Q: A glutamine on one helix of the target sits between the antibody's heavy and light chains. The target is a putative phage-related transcriptional factor from Clostridium.

Its sequence is: MIKIYISDLLGKYKKNQAWLAQETGIRPASISNFYYEKVKRIELDQLEAIYKAFKQLDKNIKFTDIINIVDNEEKAKD

The starting antibody Fv is: VH: QVQLVQSGAEVKKPGASVKVSCKAFGYTSNDSSVHWVRQAPGQGLEWVGWILPGSPETRYAQKFQGRVTMTRDTSISTAYMELSRLRSDDTAVYYCARNSSEIWPGFASWGQGTMVTVSS VL: DIQMTQSPSSVSASVGDRVTIACQASQYNSRYFNWYQQRPGKAPQLLIYAASGLESGVPSRFSGSGSGTDFTLTINSLQPEDFATYYCQQYYLGHYTFGGGTKLEIK

Computed backbone of the complex, before any changes:
Amino acid sequence: MIKIYISDLLGKYKKNQAWLAQETGIRPASISNFYYEKVKRIELDQLEAIYKAFKQLDKNIKFTDIINIVDNEEKAKD
Amino acid sequence: QVQLVQSGAEVKKPGASVKVSCKAFGYTSNDSSVHWVRQAPGQGLEWVGWILPGSPETRYAQKFQGRVTMTRDTSISTAYMELSRLRSDDTAVYYCARNSSEIWPGFASWGQGTMVTVSS
Amino acid sequence: DIQMTQSPSSVSASVGDRVTIACQASQYNSRYFNWYQQRPGKAPQLLIYAASGLESGVPSRFSGSGSGTDFTLTINSLQPEDFATYYCQQYYLGHYTFGGGTKLEIK
């Protein structure tokens, strides 16, 4: 399944949804939907903006730290 | 939709501080940052900084770092900008502005401006 | 270090003319680029967002284009109310930068 890690990254870097909305220019409602994993679509330019925002905090960030496919055996992070 | 009303004009001496307020009226379930922009007489627009909604997190333009403080009191829908150690070249109209959810990060709503005059 | 070069700094034109104003950013930007109009003694007003999006209530004679580092505002068939100062603005990684402005004057 596809897993979105935006909530984990915000926690890791001690940032909140408002910071991400401001930094990316993405509407707060969309950021909230990404945070709670309530989306079936993300636009490519949104993904790029999110990646660039976290890249400024950590030069080693990978795209798969933001969104990835996980095997059912591993399950989502718990 | 949202209307921003700023505090009145101020006259200050060099070395003093000024605190400008910006109160929001109308629909204000506001999820956008408050921005401050200044304009010296006959000059262009200069971004000063922003403060996040629901958080004390701020970002300031480098030239104002260490002299500006932005705060919010969400109970009265009011944002503040305080500029310290005033100089004559801080004389300007100071505007507050907000994004809208449709045109983020463009500044869709602007206050009327507050003239701050710094003179000896 | 984001710099914005806006040109021309002023332009004289007649009602009915077509005017193009340019901005060049020192930093690549995919679409966080805005245009504002400021009439004398008034606060700025948003005209164009995200390089080409027209703000509500803005006449269709205004258009924006460009990407990356090169952006333009075009005003077709100037009207008397269009004589004002225009500013571009870039947002990049938490910072906003305005262009120096273009004063559009009646010829």

How should I read the comparisons?

A: All structures and binding effects here come from computation rather than measurement. Numbering is sequential along each chain. Antibody residues are marked heavy or light; the others, like that glutamine, Gln22, are the target's. Each mutant is built on and compared with the reference, the best design so far.

Q: What's the predicted effect of heavy p.Trp104Arg on binding?

A: Negative. Heavy Trp104 lies against target Ala21, Gln22 and Gly25 and hydrogen-bonds to the Ala21 backbone. The mutant cannot be placed reliably, but a flexible, charged side chain plausibly covers this patch less well than a ring.

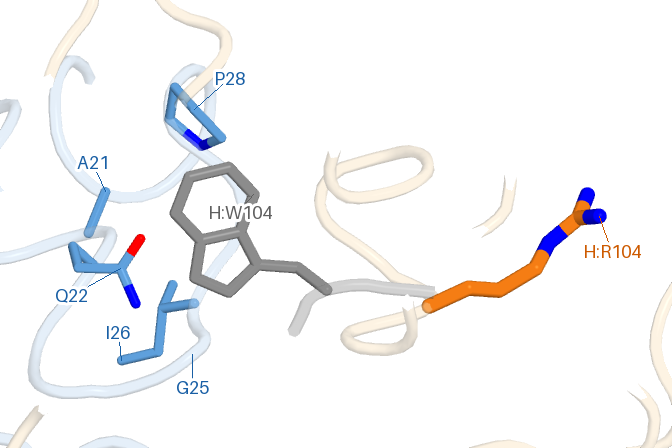
Heavy p.Trp104Arg laid onto the reference pose, with the old side chain gray, the new one orange, and target Ala21, Gln22 and Gly25 blue. Each close-up shows one of several predicted models, with close polar atoms joined by dashes; the text counts only contacts that most of the models share.

Q: What happens to binding if we go with light p.Tyr91Phe?

A: It is predicted to improve greatly, and this becomes the reference. Light Tyr91 hydrogen-bonds to Gln22 and to the backbone of Gln22 and Glu23. Phenylalanine gives up those bonds and rests against Glu23, Thr24 and Gly25. Perhaps burying the hydroxyl costs more than its bonds repay.

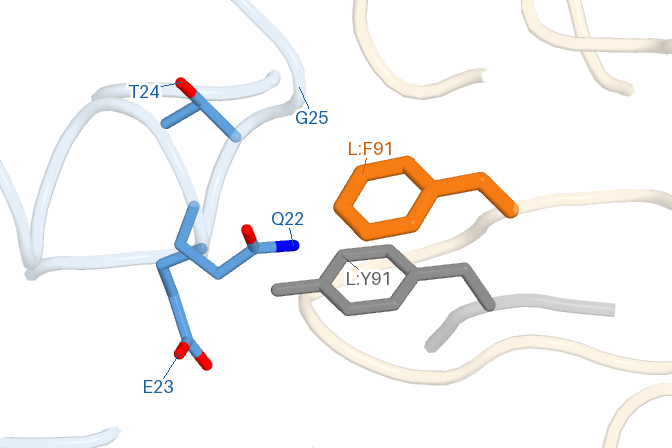
Light p.Tyr91Phe beside target Gln22, Glu23, Thr24 and Gly25.

Q: Is light p.Leu93Asp worth pursuing for binding?

A: No, it is expected to bind worse. Light Leu93 leans on Lys52, whereas aspartate hardly reaches it despite the opposite charge. Some contacts form elsewhere, but light Gly94 loses its backbone bond to Glu23. The lysine's hydrocarbon stem may be what matters here.

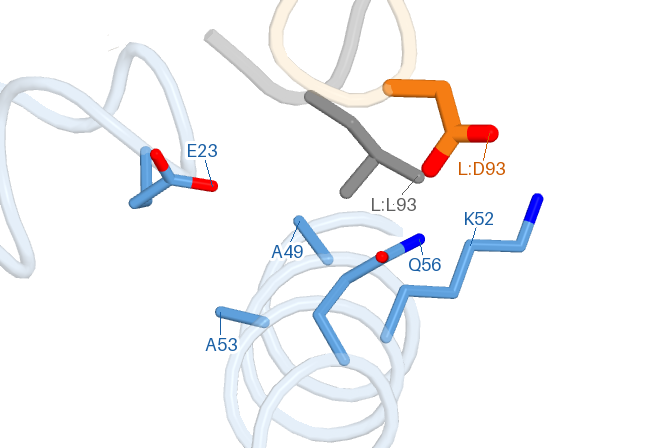
Light p.Leu93Asp near target Glu23, Lys52 and Gln56.

Q: What's the effect of light p.Arg31Tyr/p.Leu93Thr/p.Gly94Tyr?

A: Strongly negative, as modelled. In the reference, light Arg31 forms salt bridges with Glu43 and Asp45, light Leu93 meets Lys52, and light Gly94 bonds backbone to backbone with Glu23. The mutant has no dependable pose. Lost charge or crowding could contribute, but no replacement can be singled out.

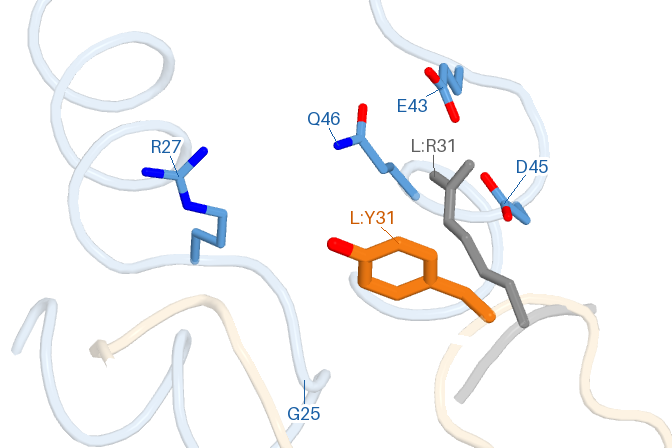
Light p.Arg31Tyr laid onto the reference pose near target Glu43 and Asp45.

Q: What happens with heavy p.Arg59Tyr/light p.Ser30Tyr?

A: Predicted binding gets much weaker. Heavy Arg59 pairs with Glu23, and light Ser30 hydrogen-bonds to Asp45. Tyrosine removes the charge at one site and adds bulk at the other. Either might hurt, though the mutant's placement is too uncertain to tell.

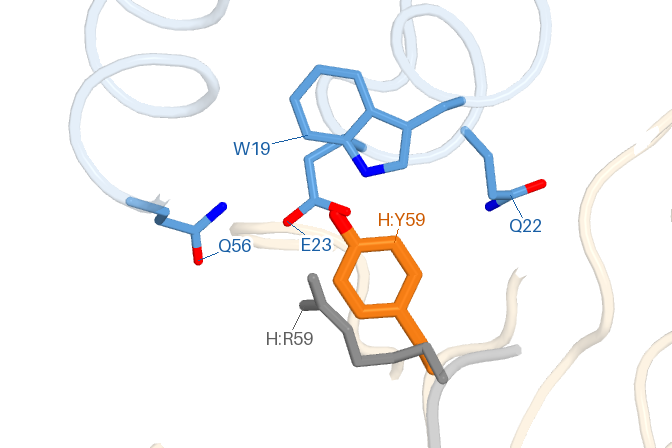
Heavy p.Arg59Tyr laid onto the reference pose near target Trp19, Glu23 and Gln56.

Q: Is heavy p.Trp50Pro/light p.Tyr92Leu worth pursuing?

A: No, it is computed to bind far worse. Heavy Trp50 presses against Gln22, and light Tyr92 hydrogen-bonds to Lys52. No trustworthy arrangement emerges for the mutant. Proline lacks the broad ring and may distort the backbone, while leucine's side chain cannot hydrogen-bond, so either could be responsible.

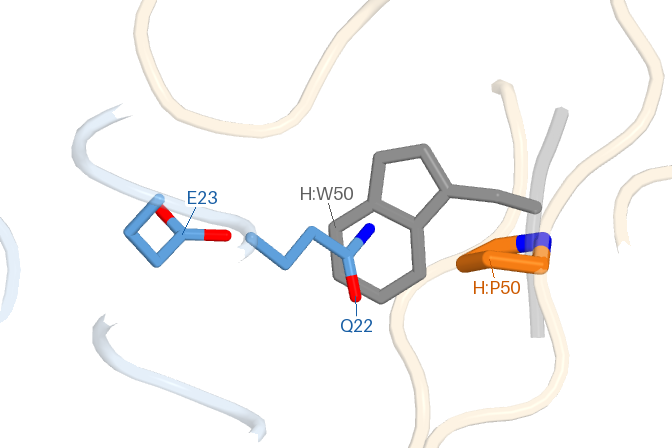
Heavy p.Trp50Pro beside target Gln22 and Glu23.

Q: What's the predicted effect of heavy p.Leu52Trp?

A: Negative. Heavy Leu52 fits against Ala18, Trp19 and Gln22; tryptophan trades Trp19 for Ala21 and Pro28. Although new hydrogen bonds appear elsewhere, heavy Pro53 leaves Ala18 and light Tyr92 loses its bond to Lys52. The larger ring seems to shift the overall fit.

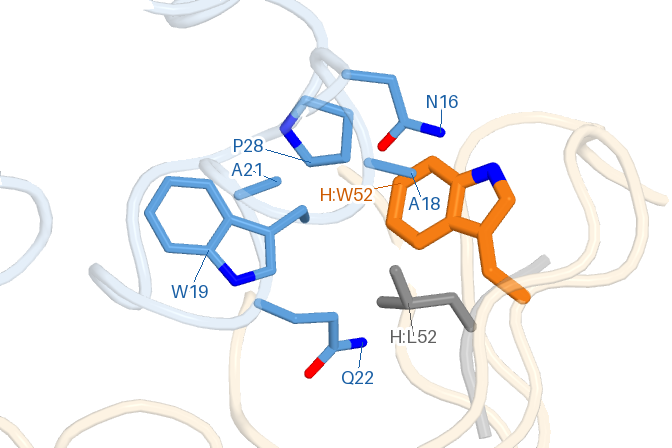
Heavy p.Leu52Trp among target Ala18, Trp19, Ala21, Gln22 and Pro28.

Q: What happens if we go with heavy p.Glu57Asp/light p.Ser30Arg?

A: Modelled binding improves, making this the reference. Heavy Asp57 keeps the salt bridge to Lys15 and the contact with Trp19. Light Arg30 loses serine's bond to Asp45 and finds no lasting partner, while heavy Arg59 gains a bond to Gln56. A shorter, less mobile acid or extra positive charge near Asp45 might help, but the contacts don't settle it.

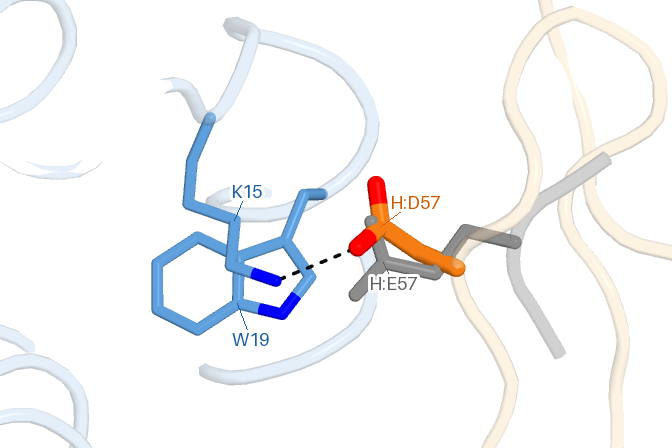
Heavy p.Glu57Asp beside target Lys15 and Trp19.

Q: Is heavy p.Trp104Glu/light p.Tyr32Met worth pursuing?

A: No, its predicted binding is worse. Heavy Trp104 now covers Ala21, Gln22 and Gly25 through Pro28, bonding to the Ile26 backbone; glutamate touches only Arg27. Light Tyr32 lies on Gly25 and bonds to its backbone, whereas methionine just grazes it. Losing both rings probably leaves this surface poorly covered.

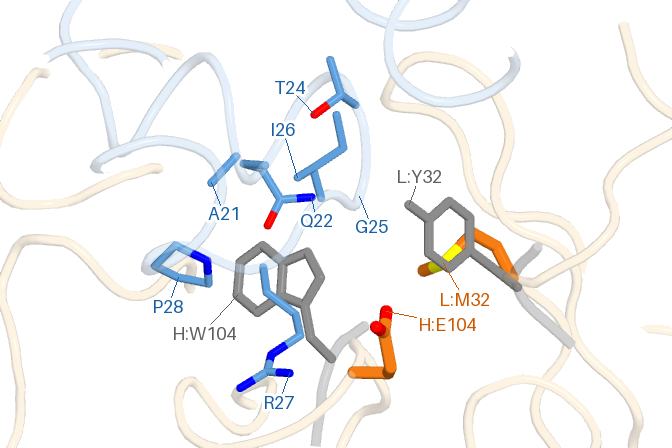
Heavy p.Trp104Glu/light p.Tyr32Met around target Ala21, Gly25, Arg27 and Pro28.

Q: What's the effect of heavy p.Ser101Asp/p.Ile103Ser/p.Trp104Phe?

A: Positive, by prediction, and all three join the reference. Heavy Ser101 only brushes Arg27 and Pro28, but aspartate makes a salt bridge and a backbone hydrogen bond with Arg27 and bonds to the Ala29 backbone. Heavy Phe104 covers the same residues as tryptophan, without the Ile26 bond. Heavy position 103 has no persistent contact either way. The charge pairing is a plausible cause, though it isn't isolated.

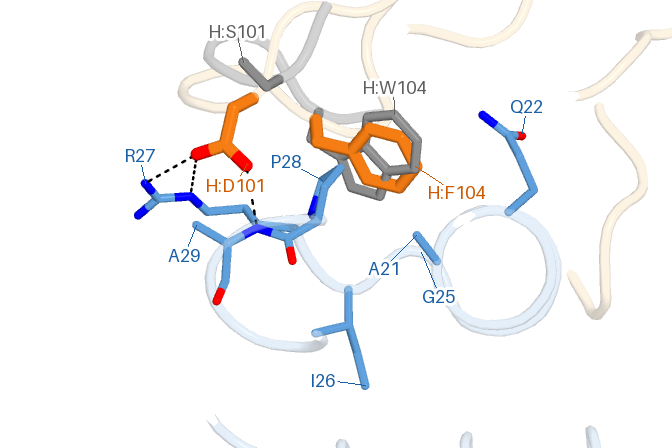
Heavy p.Ser101Asp/p.Trp104Phe near target Gly25, Arg27, Pro28 and Ala29.

Q: What happens with heavy p.Phe104Glu/light p.Phe91Tyr?

A: Binding is expected to get much weaker. Heavy Glu104 gains a salt bridge to Arg27 but abandons the rest of the ring's patch. Light Tyr91 regains bonds to the Gln22 and Glu23 backbone, while heavy Asp101 loses its backbone bond to Arg27. The added polar contacts apparently cannot make up for lost packing.

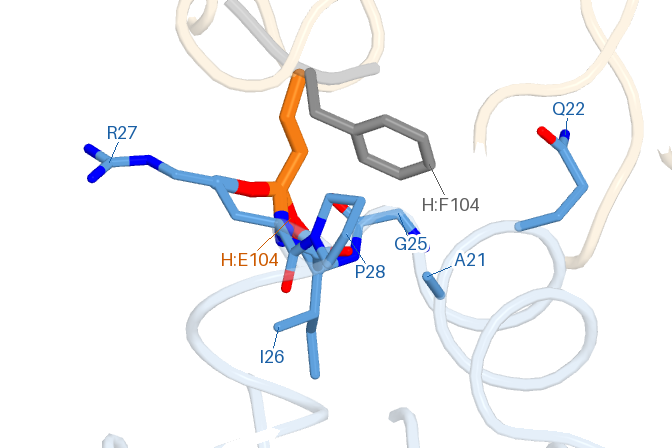
Heavy p.Phe104Glu near target Ala21, Gly25, Arg27 and Pro28.

Q: Is heavy p.Pro105Gln worth pursuing?

A: No, it is modelled to bind worse. Heavy Pro105 sits on Gly25, which glutamine scarcely meets. Backbone bonds from heavy Pro53 to Asn16 and heavy Asp101 to Arg27 also disappear. Proline's rigidity may hold the loop in a useful shape.

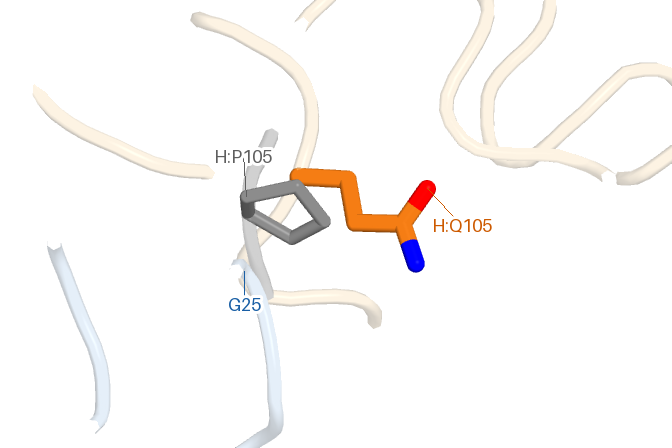
Heavy p.Pro105Gln beside target Gly25.

Q: What's the predicted effect of light p.Arg31Lys?

A: Neutral, so arginine stays. Light Arg31 bridges to Glu43 and Asp45, and lysine only to Glu43. A positive charge near these acids may matter more than the exact pairing.

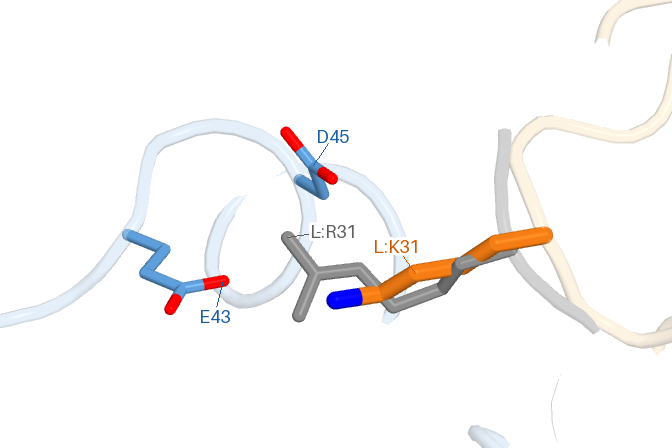
Light p.Arg31Lys beside target Glu43 and Asp45.

Q: What happens if we go with heavy p.Asp101Glu?

A: Nothing really; computed binding is roughly unchanged, and aspartate stays. Glutamate preserves the salt bridge and backbone bond with Arg27 and the bond to Ala29, while its packing moves from Arg27 to Pro28. The site appears to accept either length of acid.

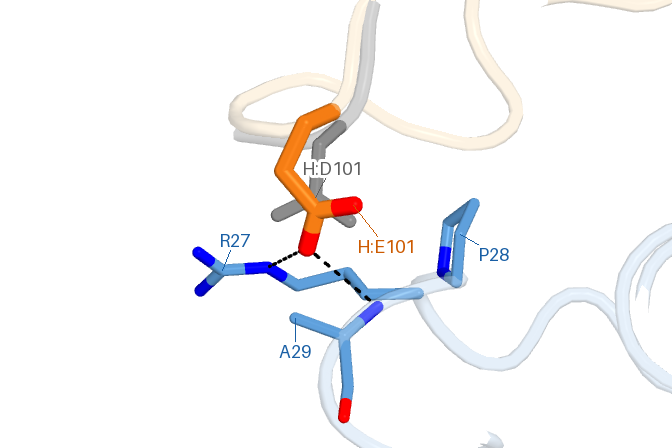
Heavy p.Asp101Glu beside target Arg27, Pro28 and Ala29.

Q: Is heavy p.Ser33Leu/p.Glu102Phe worth pursuing?

A: No, it is predicted to bind worse. Heavy Ser33 hydrogen-bonds to Gln22, while leucine merely touches it. Heavy position 102 only skims Arg27 in either form but loses its negative charge. The missing bond or weaker attraction could each play a part.

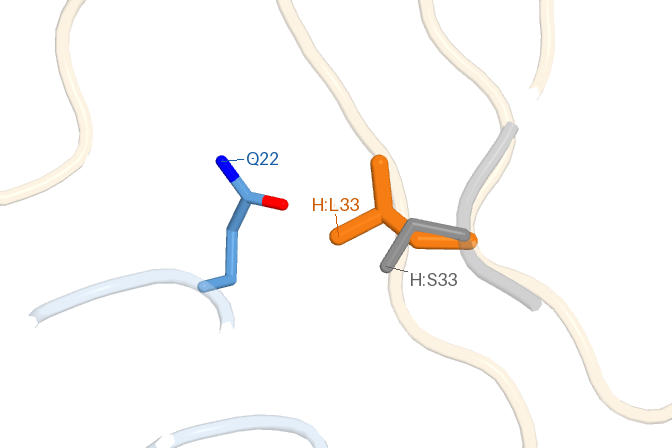
Heavy p.Ser33Leu beside target Gln22.

Q: Which design comes out best overall?

A: The one carrying heavy p.Glu57Asp/p.Ser101Asp/p.Ile103Ser/p.Trp104Phe and light p.Ser30Arg/p.Tyr91Phe. It is predicted to bind far better than the start, with a confidently modelled interface.

Its sequence is: VH: QVQLVQSGAEVKKPGASVKVSCKAFGYTSNDSSVHWVRQAPGQGLEWVGWILPGSPDTRYAQKFQGRVTMTRDTSISTAYMELSRLRSDDTAVYYCARNSDESFPGFASWGQGTMVTVSS VL: DIQMTQSPSSVSASVGDRVTIACQASQYNRRYFNWYQQRPGKAPQLLIYAASGLESGVPSRFSGSGSGTDFTLTINSLQPEDFATYYCQQFYLGHYTFGGGTKLEIK

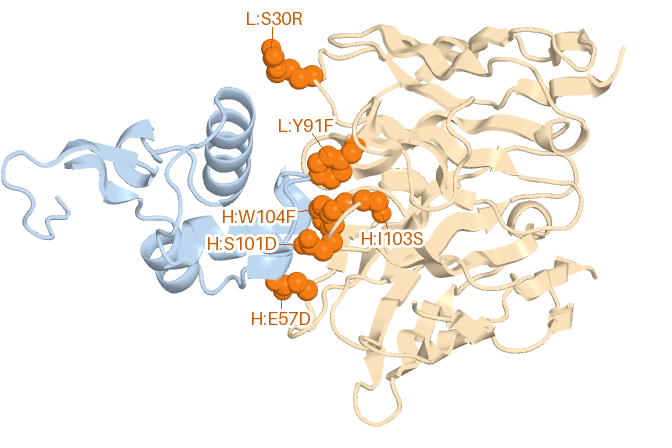
The whole final complex, with the target pale blue, the antibody pale orange and side chains that differ from the start as orange spheres.

Q: What does this target want from a binder?

A: The predictions favor nonpolar rings over the stretch from Ala21 to Pro28: light Phe91, the clearest single gain, an aromatic at heavy 104, and heavy Pro105. In the best design, Gln22 is enclosed by heavy Trp50 and Leu52, with hydrogen bonds from heavy Ser33, heavy Asn99 and light Tyr96.

Around that core they favor complementary charges: acids at heavy 57 and 101 for Lys15 and Arg27, heavy Arg59 for Glu23, and arginine or lysine at light 31 for the Glu43 region. At Lys52, however, light Leu93 fares better than aspartate.

They argue against charge at heavy 104, a hydroxyl on the light 91 ring, tryptophan at heavy 52 and glutamine at heavy 105. Here, an extra hydrogen bond or salt bridge seems a poor trade for close packing.